Engineer: What is the target, and where is the site?

Analyst: It is phosphoglucosamine mutase from a Synergistota bacterium, possibly just one domain. The site spans helices, strands and loops. All structures and outcomes here are computed, not measured.

Engineer: The target sequence is: MLLCDSRGRTLDGDIMLWVIGRWFAKRGVLGAGVTATVMSNMVLEDLLAEDGIKVFRCPVGDRYVLDTMRREGARIGGEQSGHIIALEYANTGDGLCAGILFLKAVAELGEDISTLADRFERYPQVLRNMRVDDKDRIMTSPLVGAAAEEAERLLKGRGRMLLRPSGTEPLIRIFAESRDAGLMNQAADIMEAAIKKAVENHG

The starting nanobody, numbered sequentially, is: DVQLQASGGGSVQAGGSLRLSCVASQNILRFVPVGWYRQVPGSQRERVALINLGRIEYAGSVEGRFTISRDNAKNSIYLQMNNLKPEDSAVYYCRAIDFYDYWGQGTQVTVSS

Folding the sequences together gives this model.
Amino acid sequence: MLLCDSRGRTLDGDIMLWVIGRWFAKRGVLGAGVTATVMSNMVLEDLLAEDGIKVFRCPVGDRYVLDTMRREGARIGGEQSGHIIALEYANTGDGLCAGILFLKAVAELGEDISTLADRFERYPQVLRNMRVDDKDRIMTSPLVGAAAEEAERLLKGRGRMLLRPSGTEPLIRIFAESRDAGLMNQAADIMEAAIKKAVENHG
Amino acid sequence: DVQLQASGGGSVQAGGSLRLSCVASQNILRFVPVGWYRQVPGSQRERVALINLGRIEYAGSVEGRFTISRDNAKNSIYLQMNNLKPEDSAVYYCRAIDFYDYWGQGTQVTVSS
């Protein structure tokens, strides 16, 4: 099931977590807060903080979301993809159930989907995959470390970056996020260049 | 694989201090949520301190007594524990959260009255 606002914009799991989370809070059933993966957009935390709602970040995967929810006492969690777990209704990520919960939350909050979509001003994000010969060597390279410090200075309070080796492929993934798309891309470029140099220096 | 190595535990009298260290084998700690958790036998691990997107959160029971920090140059996170109480006795685990869940092996803290 695909959810859209009145302008045809697609609604993802992050906006569902925001709206359902606020609805759970209003009903007194939220628990300690909302669980989201490291991939969820930073705007989710910004907007939930306006209502005093904490976000607990976890690794990607339904098992990590559920484990983190149980550990932290959160009764809702999910992934940007739309896999939502709501302990009041079900223990599994059911896309149809999540969509129904979202629409019910919108209705009971008395809110408008297009207005919510306008308020949910997502930070630009990018994911780049870099093929490498030795993931562990590259991740510990002084070149990659120095580049990470440069990218952090660039993003300082305005974004974030993650470097993640793939578990099964000879890849390192560069994830960057910033409200300023130029800063996001610049940070990703810095890291990509450093990883390329580290690969070349090995070889 | 990322490996986290925790150290700095030990025995101390109530009111004392300890500093825990956690070193990562790879340069990942800079941009991921990192923290310290603790576990007493028969209980689940509980969050003690967390750095998340530049924000620092502490469990209420340790706020004002514990300080989490990160040294990106040493690829390490620390937990400074002051004014320790017997109820702080536990195995302390460091954690890094990216697309995988990385935990240190634990370091025992024992606070005697």
């Amino acid at each position: 099931m695909l959810l859209c606002d009145s302008r045809g914009r697609t609604l993802d799991g992050d906006i569902m977590l925001w709206v359902i989370g606020r609805w759970f809070a209003k009903r007194g059933v939220l628990g300690a807060g909302v669980t989201a993966t490291v991939m969820s957009n930073m705007v989710l935390e910004d907007l939930l903080a306006e209502d005093g709602i904490k976000v607990f970040r976890c690794p990607v995967g339904d098992r990590y979301v559920l484990d983190t929810m149980r550990r932290e006492g959160a009764r809702i969690g999910g992934e940007q993809s739309g896999h939502i777990i709501a302990l009041e209704y079900a223990n599994t990520g059911d896309g149809l159930c999540a969509g129904i919960l979202f629409l019910k939350a919108v209705a009971e909050l008395g809110e408008d989907i297009s207005t919510l979509a306008d308020r949910f001003e997502r930070y630009p994000q990018v994911l780049r995959n870099m093929r490498v010969d030795d993931k562990d060597r590259i991740m510990t390279s002084p070149l990659v470390g120095a580049a990470a410090e440069e990218a952090e200075r660039l993003l300082k309070g305005r974004g974030r970056m993650l470097l993640r080796p793939s578990g099964t492929e000879p890849l390192i993934r560069i994830f960057a996020e910033s409200r300023d798309a130029g800063l996001m891309n610049q940070a990703a470029d810095i890291m990509e260049a450093a990883i390329k140099k580290a690969v070349e220096n090995h070889g | 694989d990322v490996q986290l190595q925790a150290s700095g535990g030990g025995s101390v009298q109530a009111g004392g201090s300890l500093r825990l260290s956690c070193v990562a084998s790879q340069n990942i700690l800079r941009f991921v949520p990192v923290g310290w958790y603790r576990q007493v036998p028969g209980s689940q691990r509980e969050r003690v301190a967390l750095i998340n997107l530049g924000r620092i959160e502490y469990a209420g029971s340790v706020e004002g007594r514990f300080t989490i920090s990160r040294d990106n140059a040493k690829n390490s996170i620390y937990l400074q524990m002051n004014n320790l109480k017997p109820e702080d006795s536990a195995v302390y685990y460091c954690r890094a959260i990216d697309f995988y869940d990385y935990w240190g092996q634990g370091t025992q803290v024992t606070v005697s009255s």

The first round swaps its CDR3 residues Asp98 to Ser and Tyr100 to Gly. What is the expected effect?

Analyst: The start has no reliable pose to supply contacts. The swaps are expected to enhance binding, and become the template. Both new residues only graze the target, near its Pro59, so shedding charge or bulk may let the loop settle.

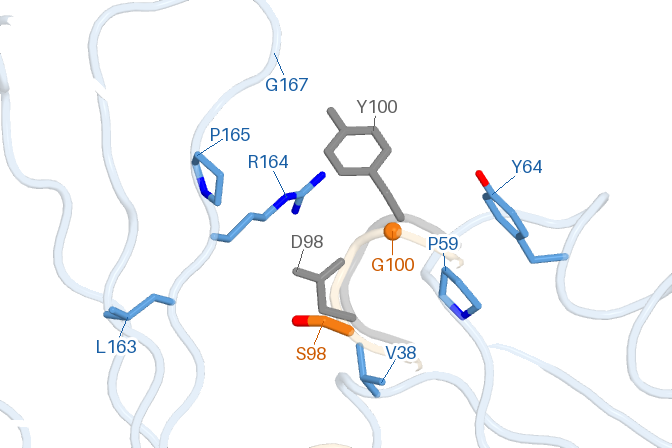
Asp98 to Ser and Tyr100 to Gly near target Pro59 and Leu163, with old side chains gray, new ones orange and target residues blue. In every panel, a dashed line is a polar contact in that particular model; the text follows the consensus of the predictions, so the two can differ.

Engineer: Suppose we swap Gln26 to Leu, Leu53 to Ser and Phe99 to Gly. A poorer binder?

Analyst: Gln26 in CDR1 hydrogen-bonds to target Asp136, Leu53 in CDR2 rests on target Met42 and Glu45, and Phe99 lies against target Val38, Met39, Leu162 and Arg164. Yes, predicted poorer. Leucine cannot make that hydrogen bond, and the smaller residues give up most of their packing.

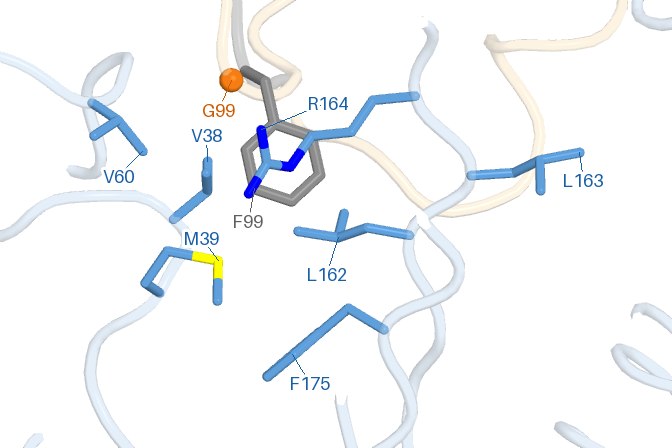
Phe99 to Gly near target Val38, Met39 and Leu162.

Engineer: Do Phe31 to Val and Leu53 to Tyr make it less effective?

Analyst: Phe31 in CDR1 contacts target Glu152, Leu155, Arg160 and Met161, while Leu53 meets target Met42 and Glu45. Yes, far less effective in the model, with no dependable pose. Valine may be too short, or tyrosine too bulky.

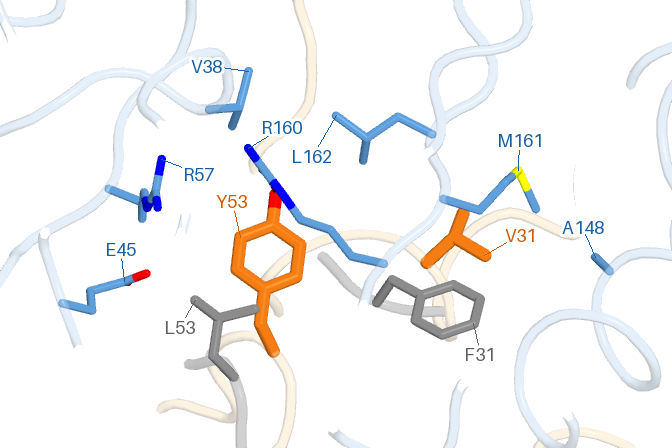
Phe31 to Val and Leu53 to Tyr near target Glu45, Arg160 and Met161.

Engineer: Any benefit from Arg30 to Leu, Glu57 to Arg and Gly100 to Asp?

Analyst: Arg30 in CDR1 and Glu57 in CDR2 form salt bridges with target Glu152 and Lys54 respectively, and Gly100 brushes target Pro59. Yes, a predicted benefit, making this the template. Leu30 meets target Ala148 and Met161, Arg57 hydrogen-bonds to the backbone of target Val55, and Asp100 pairs with target Arg164. That pairing may help offset the lost bridges.

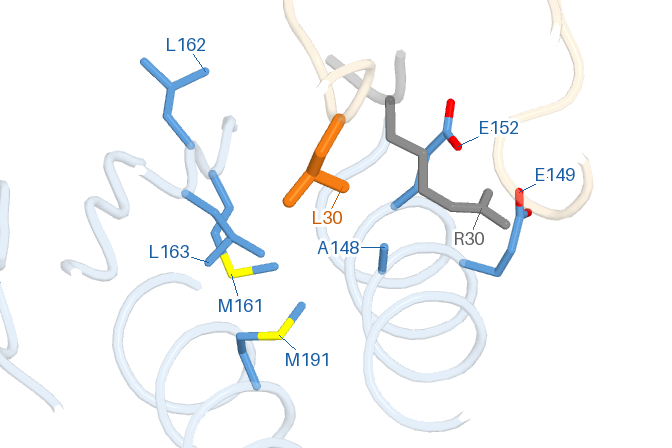
Arg30 to Leu near target Ala148, Glu152 and Met161.

Engineer: What should Leu30 to Tyr, Arg95 to Gly and Phe99 to Val do?

Analyst: Leu30 touches target Ala148 and Met161, and Arg95 in CDR3 sits near the like-charged target Arg71. Phe99 adds a backbone hydrogen bond with target Val60 to its packing. Expect much weaker binding, without a credible pose. Losing the aromatic ring at 99 is one possible cause.

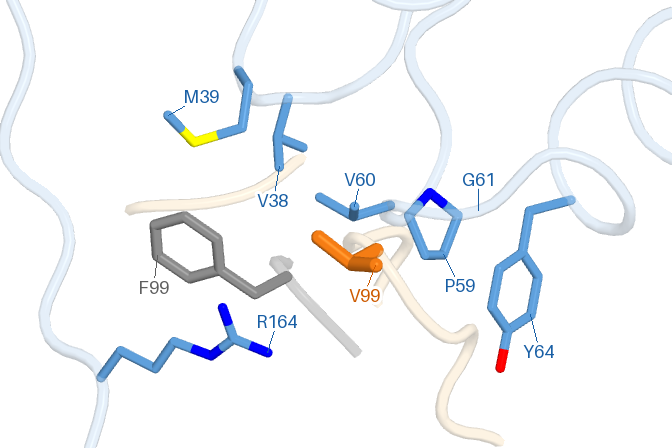
Phe99 to Val, overlaid on the earlier pose near target Met39 and Val60.

Engineer: Would Leu53 to Val, Arg57 to Leu and Arg95 to Lys give a poorer binder?

Analyst: Leu53 now leans on target Arg160, Arg57 meets target Lys54 and Val55, and Arg95 neighbors target Arg71. Yes, far poorer by prediction. No trustworthy pose emerges, and the contacts do not explain why.

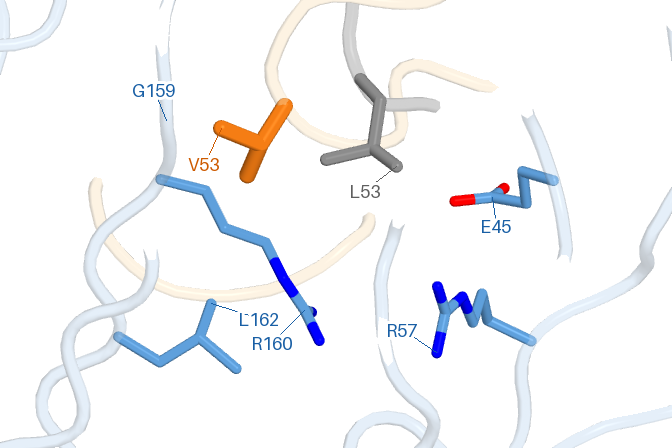
Leu53 to Val near target Glu45 and Arg160.

Engineer: Is it less effective with Asn27 to Asp, Ser98 to His and Asp101 to Ala?

Analyst: Asn27 in CDR1 hydrogen-bonds to the backbone of target Met139 and Ser141. In CDR3, Ser98 skims target Val38, and Asp101 rests on target Pro59 and Tyr64. Yes, much less effective as modelled, and the pose is uncertain. Aspartate lacks asparagine's side-chain hydrogen-bond donor, which may contribute.

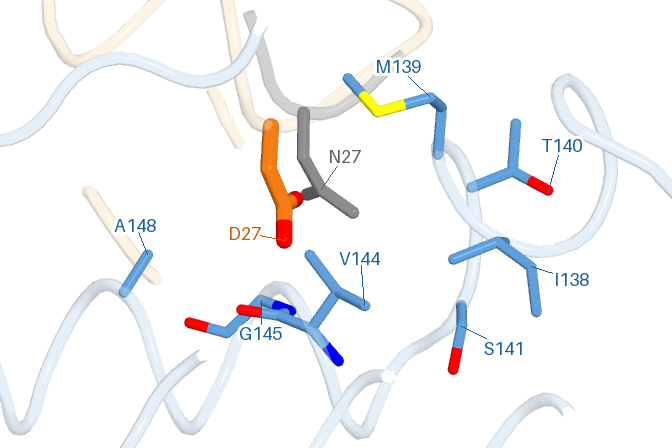
Asn27 to Asp, overlaid on the earlier pose near target Met139 and Ser141.

Engineer: Anything to gain from Arg57 to Ser and Ser98 to Glu?

Analyst: Arg57 contacts target Lys54 and Val55, while Ser98 lightly touches target Val38 and Pro59. No, they are a predicted liability. Ser57 has no stable contact, and Glu98 grazes target Arg164 without a salt bridge, perhaps leaving its charge poorly compensated.

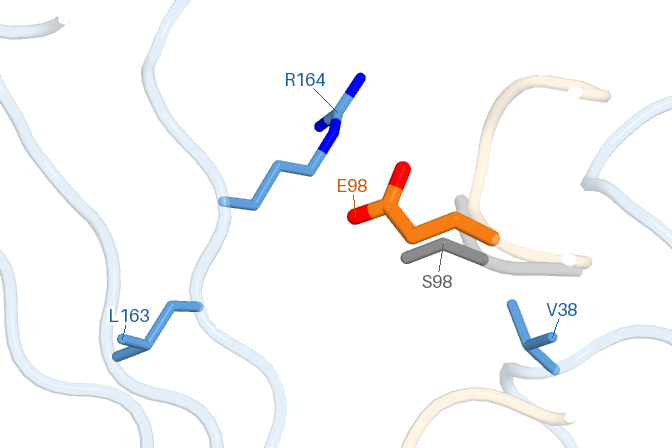
Ser98 to Glu near target Val38, Leu163 and Arg164.

Engineer: How should Asn27 to Tyr, Asp100 to Glu and Asp101 to Gly affect binding?

Analyst: Asn27 holds the backbone of target Met139 and Ser141, Asp100 pairs with target Arg164, and Asp101 meets target Tyr64. Binding is expected to fall sharply, with no reliable pose. Glutamate keeps the charge, so its extra length or the other swaps may be responsible.

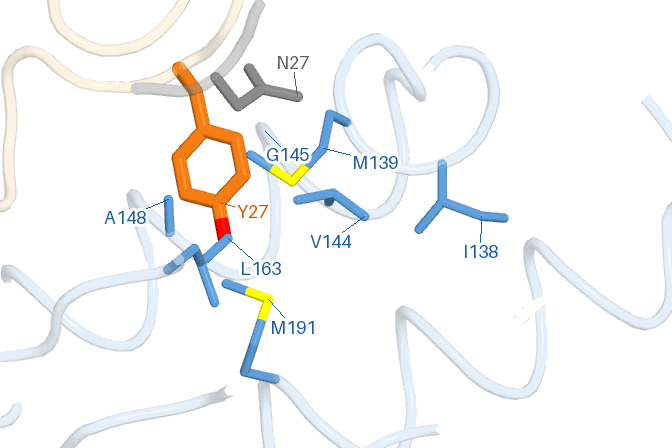
Asn27 to Tyr, overlaid on the earlier pose near target Met139 and Val144.

Engineer: Suppose we make Leu30 to Trp, Pro33 to Glu and Asp100 to Met. Poorer?

Analyst: Leu30 touches target Ala148, Pro33 in CDR1 touches target Arg57, and Asp100 pairs with target Arg164. Yes, predicted much poorer. Trp30 reaches target Met139 and Val144, but Gln26 and Asn27 lose hydrogen bonds, suggesting a displaced loop. Glu33 makes little contact, and Met100 cannot form the salt bridge.

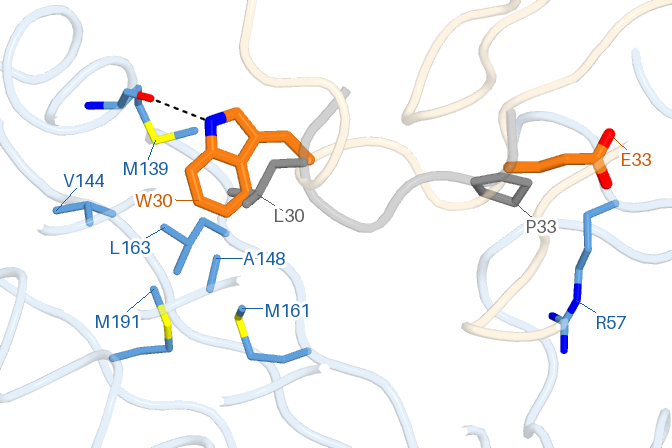
Leu30 to Trp and Pro33 to Glu near target Met139 and Arg57, with the old binder overlaid on the new pose.

Engineer: Do Ile97 to Val and Asp100 to Pro reduce its effectiveness?

Analyst: Ile97 in CDR3 lies against target Cys58 and Pro59, and Asp100 bridges to target Arg164. Yes, greatly in the model, leaving no convincing pose. Valine offers less packing, while proline removes the charge and may distort the loop.

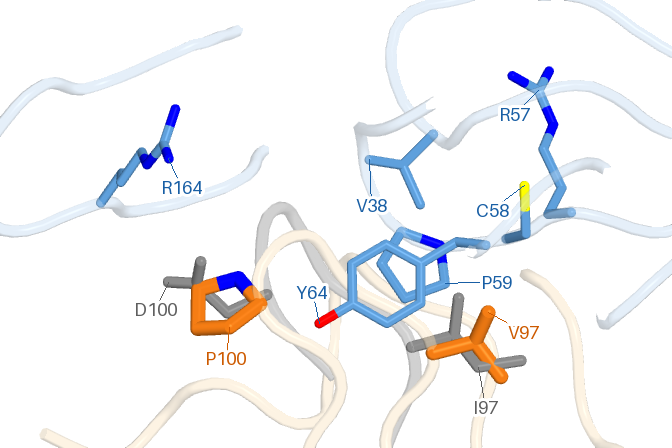
Ile97 to Val and Asp100 to Pro, overlaid on the earlier pose near target Pro59 and Arg164.

Engineer: Any advantage in Arg57 to Gln and Arg95 to Ile?

Analyst: Arg57 meets target Lys54 and Val55, and Arg95 faces target Arg71. None, as predicted binding drops. Gln57 keeps those contacts and Ile95 removes the like-charge pairing, yet distant Gln26 and Asn27 lose hydrogen bonds. The local contacts do not explain this.

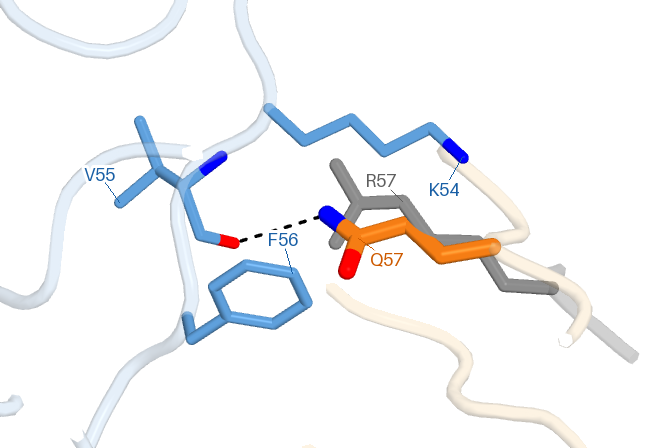
Arg57 to Gln near target Lys54 and Val55.

Engineer: What is expected from Asn27 to Gln, Phe99 to Ile and Asp100 to Phe?

Analyst: The old residues engage target Met139, Leu162 and Arg164 respectively. Binding is expected to weaken greatly, with no firm pose. Changing amide reach, ring packing and charge together probably disturbs both loops.

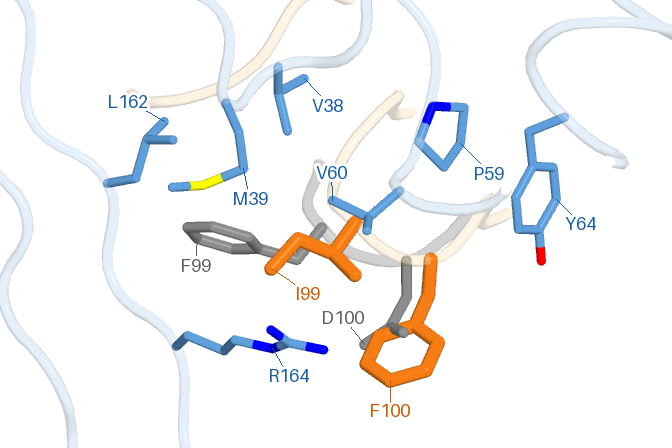
Phe99 to Ile and Asp100 to Phe, overlaid on the earlier pose near target Leu162 and Arg164.

Engineer: Would it be poorer with Leu30 to Arg, Arg57 to Tyr and Asp100 to Pro?

Analyst: Leu30 contacts target Ala148, Arg57 target Lys54, and Asp100 target Arg164. Yes, far poorer by prediction, with no dependable pose. Proline at 100 is again a suspect, though never tried alone.

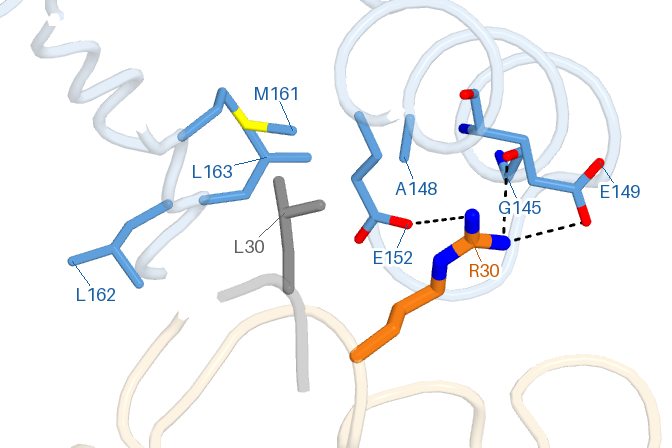
Leu30 to Arg near target Ala148, Glu149 and Glu152.

Engineer: Do Leu30 to Arg, Phe31 to Met and Arg57 to Glu make it less effective?

Analyst: Leu30 touches target Ala148 and Met161, Phe31 target Glu152, Leu155, Arg160 and Met161, and Arg57 target Lys54 and Val55. No, it is predicted far more effective, and becomes the template. Arg30 bridges to target Glu149 and Glu152, Met31 keeps most of the packing, and Glu57 only brushes target Lys54. Charge matching plausibly helps, but Arg30 also appears in the previous round, so its context seems to matter.

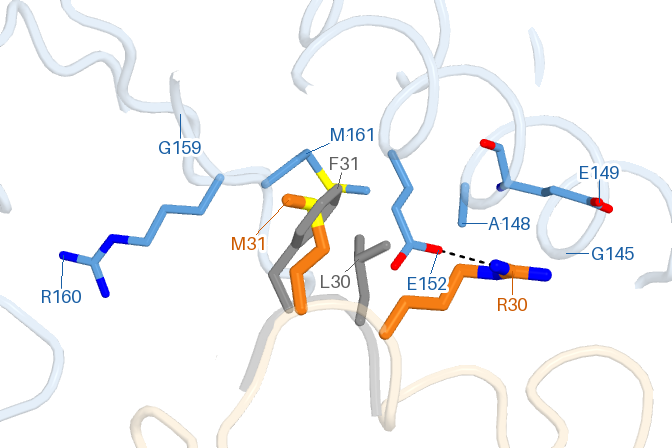
Phe31 to Met and Leu30 to Arg near target Glu149, Glu152 and Met161.

Engineer: Any benefit from Asn27 to Phe and Arg95 to Tyr?

Analyst: Asn27 bonds to the backbone of target Met139 and Ser141, and Arg95 remains near target Arg71. None, they are a large predicted liability. Tyr95 hydrogen-bonds to target Arg71, and Phe27 lies against target Val144 and Leu163. However, the hydrogen bonds from positions 26 and 27 vanish, and packing seemingly cannot replace them.

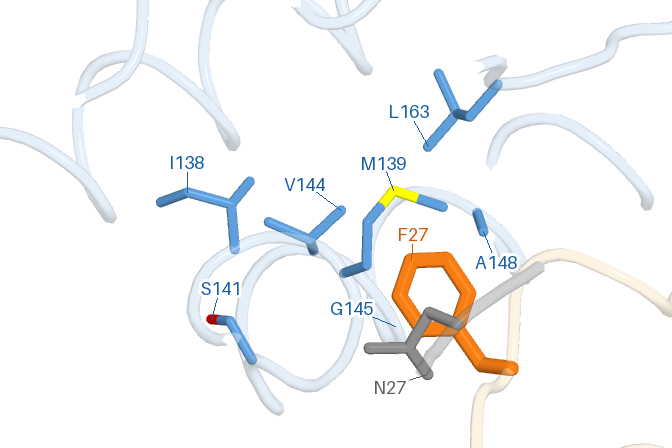
Asn27 to Phe near target Met139, Ser141 and Val144.

Engineer: Which design is best overall?

Analyst: The template from round fifteen, with a confidently modelled interface and far better predicted binding than the start. Its net swaps are Phe31 to Met, Asp98 to Ser and Tyr100 to Asp.

Its sequence is: DVQLQASGGGSVQAGGSLRLSCVASQNILRMVPVGWYRQVPGSQRERVALINLGRIEYAGSVEGRFTISRDNAKNSIYLQMNNLKPEDSAVYYCRAISFDDYWGQGTQVTVSS

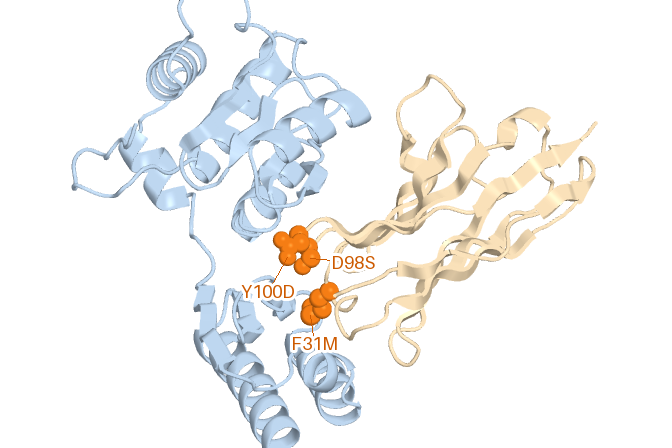
The final complex, with the target pale blue, the binder pale orange and side chains differing from the start as orange spheres.

Engineer: What does this target want from a binder?

Analyst: In CDR1, the predictions favor amides at 26 and 27 for target Asp136 and the backbone around target Met139, arginine at 30 for target Glu149 and Glu152, and methionine at 31 against target Arg160 and Met161. In CDR3, they favor isoleucine at 97 on target Pro59, small serine at 98, phenylalanine at 99 among target Val38, Met39 and Phe175, and aspartates at 100 for target Arg164 and at 101 by target Tyr64. Framework Arg47 adds a salt bridge with target Glu72.

They disfavor aromatics at 27 or 30, smaller residues at 99, and proline or hydrophobic residues at 100. No round replacing Arg95 improves the prediction, despite its like-charged neighbor. Since swaps always come in groups, each preference remains an inference.